User: The target is a putative auto-transporter adhesin head GIN domain-containing protein from Weeksellaceae, and the binder is a nanobody. How does the starting design sit on it?

Target: MDLNSKSPVSNYLDRVEASNNTVTQNRKVSSFEGIDVSHAINVTVSDGNYNGEITVEAPDNIMDRIITEVKNGVLVVKMKGTVNLKNTSIKVNFPHKKLRSFSISGASNVTVIPTQKVEKLAVDLSGASNLKLDAVSNSISVDNSGASSMKISGNVQNLTISVSGASSFVGKDLKAANVTVDCSGASSTTVWAINSLVADSSGASSVRYLDESGLQTKVSTSGMSSVKRINK

Starting nanobody: QLQLVESGGGLVQPGGSLRLSCEASGFTSIFRSMGWYRQAPGKQRELVAYIDTFGDTDYADSVKGRFTISRDNAKNTVYLQMNSLRPEDTAIYYCAKFRASLGRGRVDYWGKGTPVTVSS

Folding the sequences together gives this model.
């Protein structure tokens, strides 16, 4: 694009190829208890309490397109315009131990290193996104759709899962007292249930569960779906 | 196709009641965070009622005690019960689905709106 670019209907400022020069920016961002990550951004949550700053690593000509703002206690991480990353990546890092809400979409990847100990935790994945999370919670609510992939480990009293599209939930290391699963499309879910499991599987979906002696189950299947007990 | 469709609006006298419904289609569940917004002529759209994936609710101060948000997951429907309506409640009411299931970050989907007029 030359200096004489002229198209008013064109999003020429929205179409850029990433440079090979990666830079780092520290940003002051107010407190939040949830994150909303979209586009193709890699987030790492490191150990420690949130301290008012986040770190963004990106190609120098992309840095100003990376939006990090807090709305109603949720940090929104997204990219303005259309960017060809080629062989580069966008990374965001901050410490946090009390995130209660995850919304991840696009082709974004989120890795949460420290265990999140919160009373209620909600996790929503869509697109071709990925999440890895350890949690100790009384209640966890999961919505996993598109072609997204989620792995949650830890302990929970009440786990409610909706998995659809061609997505995957892996909770074989998440000890859950009471589990409710709605699995549809061509999706797959693995859970570890202790006291109760209510599972509804439809389409071409699959629910696999690990159990303990005395697990009470209520299973519904339709289409070409399955709900099967598995061994550790 | 993902859609939110509101109904139940109309003309009502001050002190009256209306129940708005928002039916979701194409979603696997509406257990997520949902809200009702309203927009009066010449004003910005404002959140009046909110419900999260766990059923916890919150309201604008102007409607507390008069409005109740609820949902019926079997019908994929969110409701707004509006009691003791006042002329200043006149607005187009919009159902909204938030991207996050807990907290009220950005709105993923808006309904088309249903008009409510409170006048004698």
């Amino acid at each position: 694009m030359d200096l004489n670019s002229k198209s008013p209907v064109s999003n020429y400022l929205d179409r850029v190829e990433a440079s090979n020069n990666t830079v780092t920016q520290n940003r002051k961002v107010s407190s939040f208890e949830g994150i909303d990550v979209s586009h193709a951004i890699n987030v790492t949550v490191s150990d420690g309490n949130y301290n008012g700053e986040i770190t963004v690593e990106a190609p120098d000509n992309i840095m100003d397109r990376i939006i990090t703002e807090v709305k109603n206690g949720v940090l929104v991480v997204k990219m303005k315009g259309t960017v060809n990353l080629k062989n580069t990546s966008i990374k965001v890092n901050f410490p946090h131990k009390k995130l209660r809400s995850f919304s991840i979409s696009g082709a974004s990847n989120v890795t949460v290193i420290p265990t999140q100990k919160v009373e209620k935790l909600a996790v929503d994945l869509s697109g071709a996104s990925n999440l890895k999370l350890d949690a100790v919670s009384n209640s966890i609510s999961v919505d996993n759709s598109g072609a997204s992939s989620m792995k949650i480990s830890g302990n929970v009293q009440n786990l409610t899962i909706s998995v659809s599209g061609a997505s995957s939930f892996v909770g074989k290391d998440l000890k859950a007292a009471n589990v409710t699963v709605d699995c549809s499309g061509a999706s797959s879910t693995t859970v570890w249930a202790i006291n109760s499991l209510v599972a509804d599987s439809s389409g071409a979906s699959s629910v696999r569960y690990l159990d303990e002696s005395g697990l009470q189950t209520k299973v519904s299947t339709s289409g070409m779906s399955s709900v099967k007990r598995i061994n550790k | 196709q993902l859609q939110l469709v509101e109904s139940g609006g109309g003309l009502v006298q001050p002190g009256g009641s209306l129940r708005l419904s928002c039916e979701a289609s194409g979603f696997t569940s509406i257990f997520r965070s949902m809200g009702w917004y309203r927009q009066a002529p010449g004003k910005q759209r404002e959140l009046v009622a909110y419900i999260d994936t766990f059923g916890d609710t919150d309201y604008a101060d102007s409607v507390k005690g008069r409005f109740t948000i609820s949902r019926d997951n079997a019908k994929n429907t969110v409701y707004l019960q509006m009691n003791s309506l006042r002329p200043e409640d006149t607005a187009i009411y919009y159902c909204a689905k938030f991207r996050a299931s807990l907290g009220r970050g950005r709105v993923d989907y808006w309904g088309k709106g249903t008009p409510v007029t409170v006048s004698s």

Model: Its three CDR loops lie mainly against the target's strands. Numbering each chain sequentially, R32 in CDR1 forms a salt bridge with target D124. In CDR2, F54 rests against the target around K120. In CDR3, R99 and R106 both pair with target D36. All structures and binding outcomes here are computed predictions rather than measurements.

User: What happens with F54R and S101T together?

Model: Binder F54 contacts target K120, L121, S139 and S141, while binder S101 hydrogen-bonds to target D124. The pair is predicted to destabilize the complex greatly. No reliable pose emerges, and neither substitution can be blamed individually.

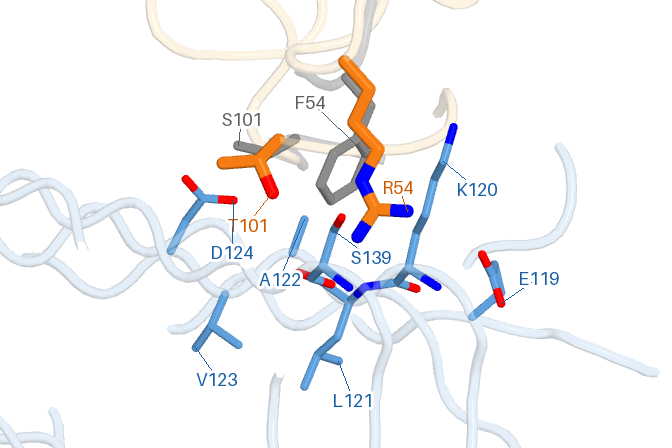
F54R and S101T overlaid on the earlier pose near target K120 and D124, with old side chains gray, new ones orange and target residues blue. The close-ups each come from a single predicted structure, whose polar contacts are dashed; some don't hold up in repeat predictions, and the text doesn't count them.

User: What about R99E with R106K?

Model: Both arginines pair with target D36, and R99 also touches target S103. The modelled interaction gets much weaker, with no dependable placement. Glutamate may be repelled by D36, though its effect is not separated from the lysine's.

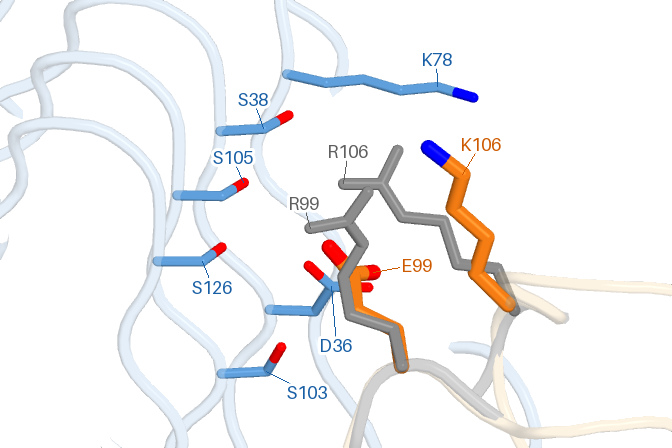
R99E and R106K overlaid on the earlier pose near target D36 and K78.

User: And L102Q?

Model: This CDR3 leucine lies against target R100 and makes a backbone hydrogen bond to target S101. The variant is predicted to destabilize the complex. Glutamine keeps that bond, adds one to target R100 and touches A122, but binder R32 loses its salt bridge, which may outweigh the gains.

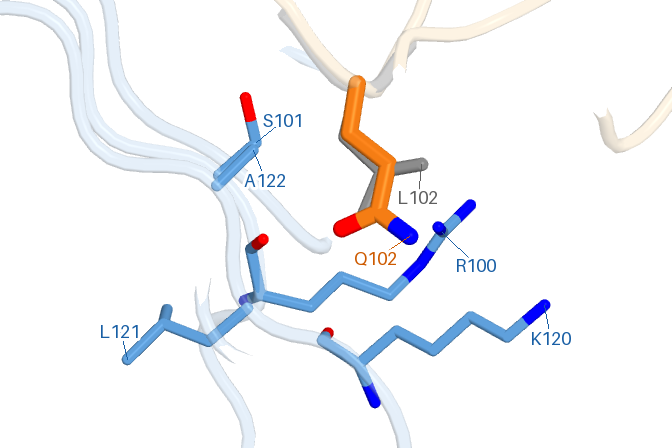
L102Q beside target R100, S101 and A122.

User: What does A100L do?

Model: Binder A100, in CDR3, only grazes target S101, S103 and D124. With leucine the modelled interaction gets stronger, so this variant becomes the template for further substitutions. L100 reaches target V74, S101, F102 and S103, probably filling space that alanine leaves empty.

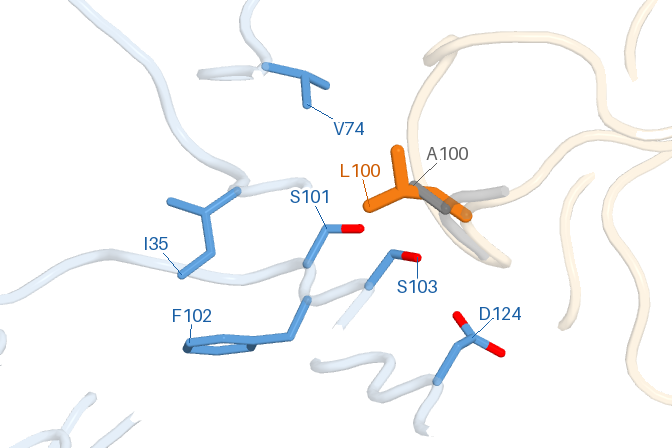
A100L beside target V74, S101, F102 and S103.

User: How does F54L fare?

Model: The ring sits against target K120, L121, S139 and S141. Replacing it is predicted to destabilize the complex severely, leaving no trustworthy pose. A branched leucine may be unable to cover these strands as a flat ring does.

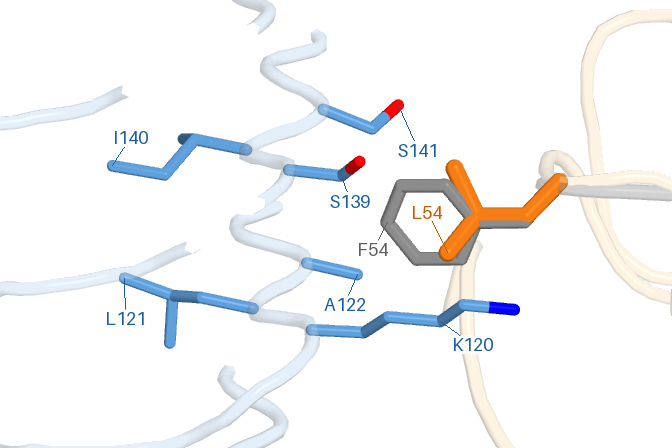
F54L overlaid on the earlier pose near target K120, L121 and S139.

User: And T53V, next door?

Model: Binder T53 touches target S141 and hydrogen-bonds to it. Valine is predicted to stabilize the complex and joins the template. It keeps the contact without the bond, suggesting that the hydroxyl barely repays the cost of shedding water, though the contacts alone don't explain the gain.

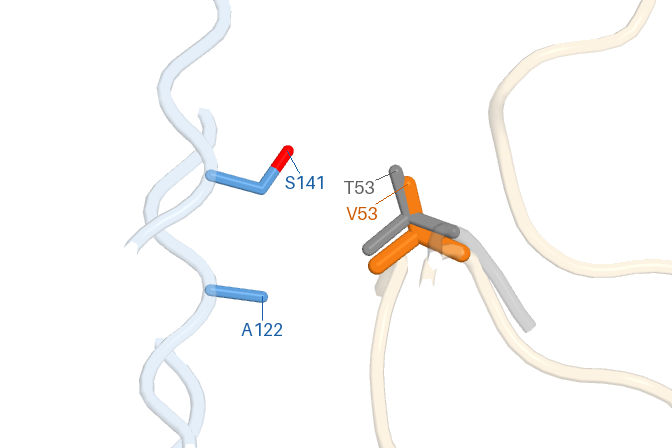
T53V beside target A122 and S141.

User: What about L102G?

Model: In this template, L102 touches target R100, S101, K120 and A122, with a backbone bond to that serine. The modelled interaction gets far weaker. Glycine only brushes target S101 and A122, although binder R99 gains bonds to target D36 and S103. Lost packing and a looser loop are plausible causes.

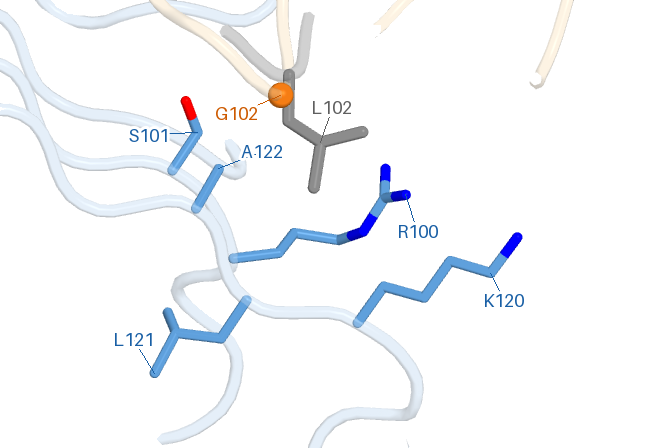
L102G beside target R100, S101, K120 and A122.

User: What does S101N do in the binder?

Model: This serine holds target D124 through backbone and side-chain hydrogen bonds. Asparagine is predicted to destabilize the complex greatly. It merely skims target A122, D124 and D143, and binder R32 loses its bridge to D124. The larger side chain probably fits this polar cluster poorly.

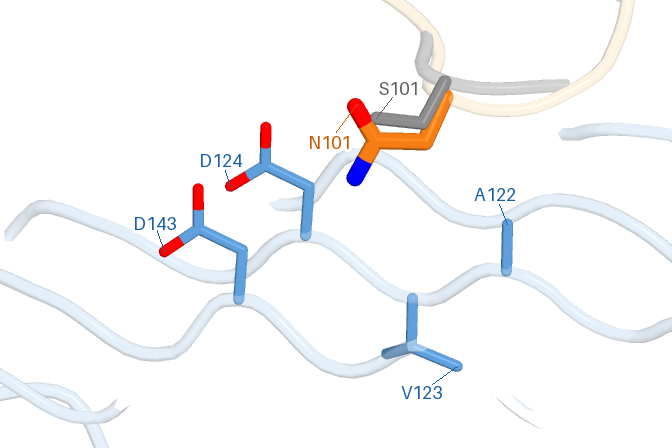
S101N beside target A122, D124 and D143.

User: What about F54L now that the template carries V53?

Model: Here F54 touches target K120, L121 and S139 through S141. Again the modelled interaction gets much weaker. The nanobody sits differently, with L54 against target R100 and K120, suggesting that the ring helps set the pose.

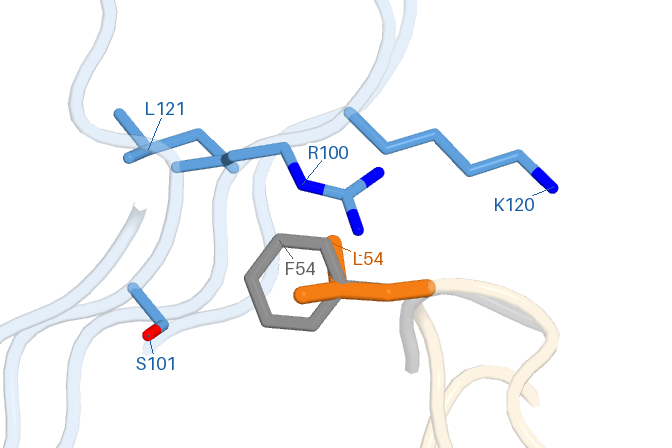
F54L near target R100 and K120, with the old binder overlaid on the new pose.

User: And D56G with G103L?

Model: D56, in CDR2, forms a salt bridge with target K120, while G103, in CDR3, has no lasting contact. Together the substitutions are predicted to stabilize the complex, and both enter the template. G56 makes no consistent contact, but L103 lies against target E33, V74, R100 and S101, and binder R99 gains bonds to target D36 and S105. The added packing may outweigh the lost bridge, though neither substitution is tested alone.

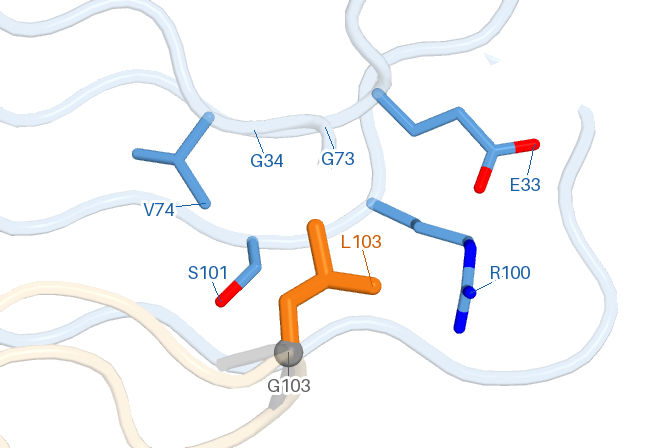
G103L beside target E33, V74, R100 and S101.

User: What happens with L103G and R104Y?

Model: L103 has the contacts just described, while binder R104 only skirts target K71 and N72. This pairing makes the modelled interaction far weaker. Y104 touches target N72, but G103 loses its hold and binder R99 parts from target D36. Removing leucine may be responsible, though tyrosine could contribute.

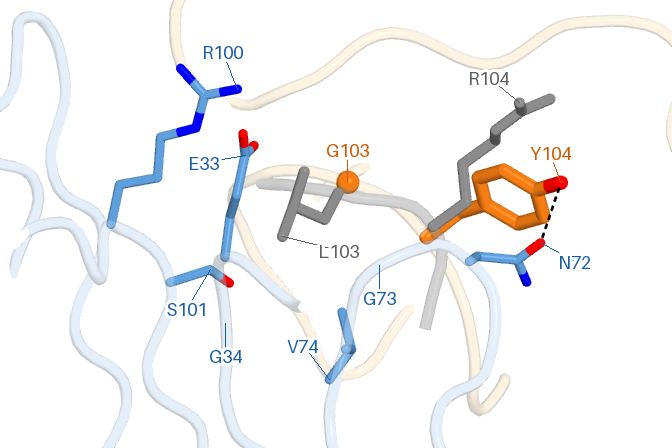
L103G and R104Y beside target E33, N72 and V74.

User: How about F54M?

Model: The ring still covers target K120, L121 and S139 through S141. Methionine is predicted to destabilize the complex. It retains target K120, S139 and I140 but loses L121 and S141. Its flexible chain may imitate the ring better than leucine does, yet only partly.

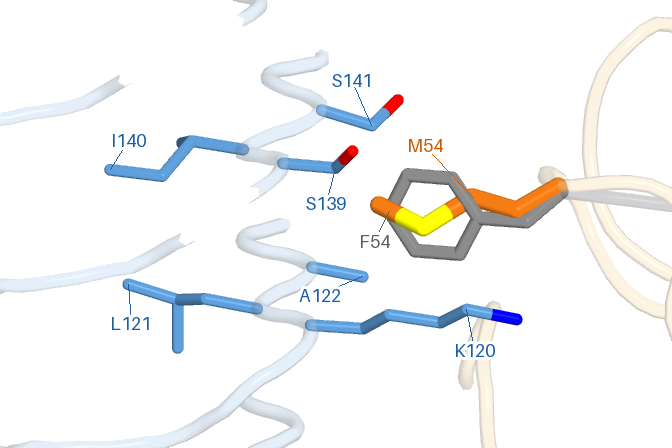
F54M beside target K120, S139 and I140.

User: And R106G?

Model: Binder R106 pairs with target D36 and touches V76, close to the target's similarly charged K78. The modelled interaction gets much weaker, and no reliable pose remains. The bridge and packing seem to matter more than any repulsion, and glycine may also loosen CDR3.

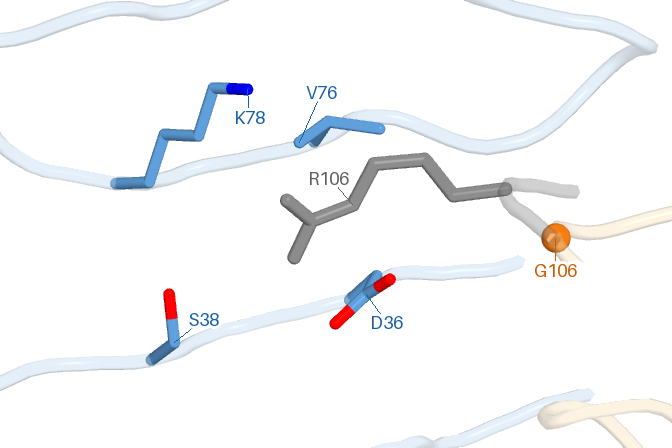
R106G near target D36, V76 and K78.

User: What does R32F do?

Model: Binder R32 bridges to target D124, hydrogen-bonds to S141 and touches D143. Phenylalanine is predicted to destabilize the complex. It finds no stable contact, and binder R99 loses its salt bridge, though binder F31 gains contact with target T160. This polar, acidic patch likely prefers a positively charged hydrogen-bond donor.

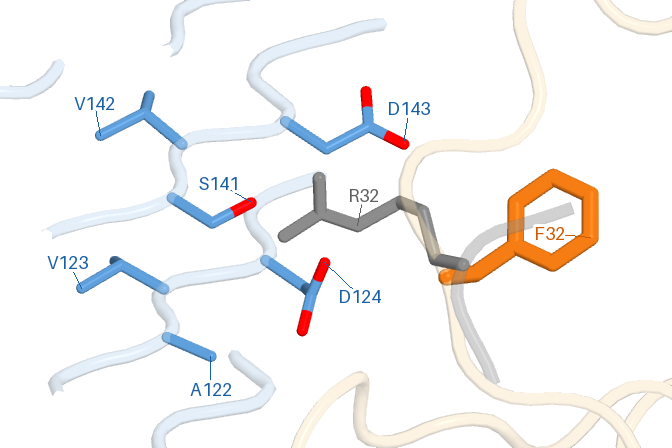
R32F beside target D124, S141 and D143.

User: Which design comes out best overall?

Model: The template carrying T53V, D56G, A100L and G103L, whose modelled interaction is far stronger than the starting design's and whose interface is confidently predicted.

Final nanobody: QLQLVESGGGLVQPGGSLRLSCEASGFTSIFRSMGWYRQAPGKQRELVAYIDVFGGTDYADSVKGRFTISRDNAKNTVYLQMNSLRPEDTAIYYCAKFRLSLLRGRVDYWGKGTPVTVSS

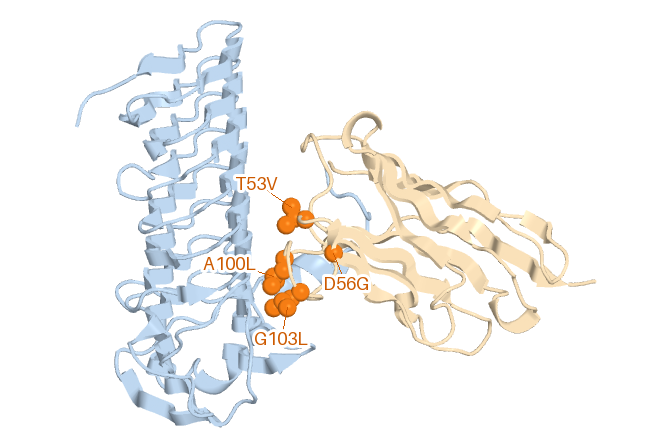
The final complex, with the target pale blue, the binder pale orange and side chains that differ from the start as orange spheres.

User: So what does this target want from a binder?

Model: The predictions favor hydrophobic packing around two acidic anchors. Target D124 suits binder R32 and a small serine at 101, while target D36 suits arginines at binder positions 99 and 106. Leucines at binder positions 100, 102 and 103 cover the surface around target V74, R100 and S101, although the evidence for 103 comes only from paired substitutions. In CDR2, the predictions favor valine at 53 and phenylalanine at 54 against the strand bearing target S141, while the salt bridge from binder position 56 appears dispensable.

They argue against replacing the ring at binder position 54 with an aliphatic chain, putting glycine or glutamine at 102 or asparagine at 101, and removing the positive charges that face the target's aspartates.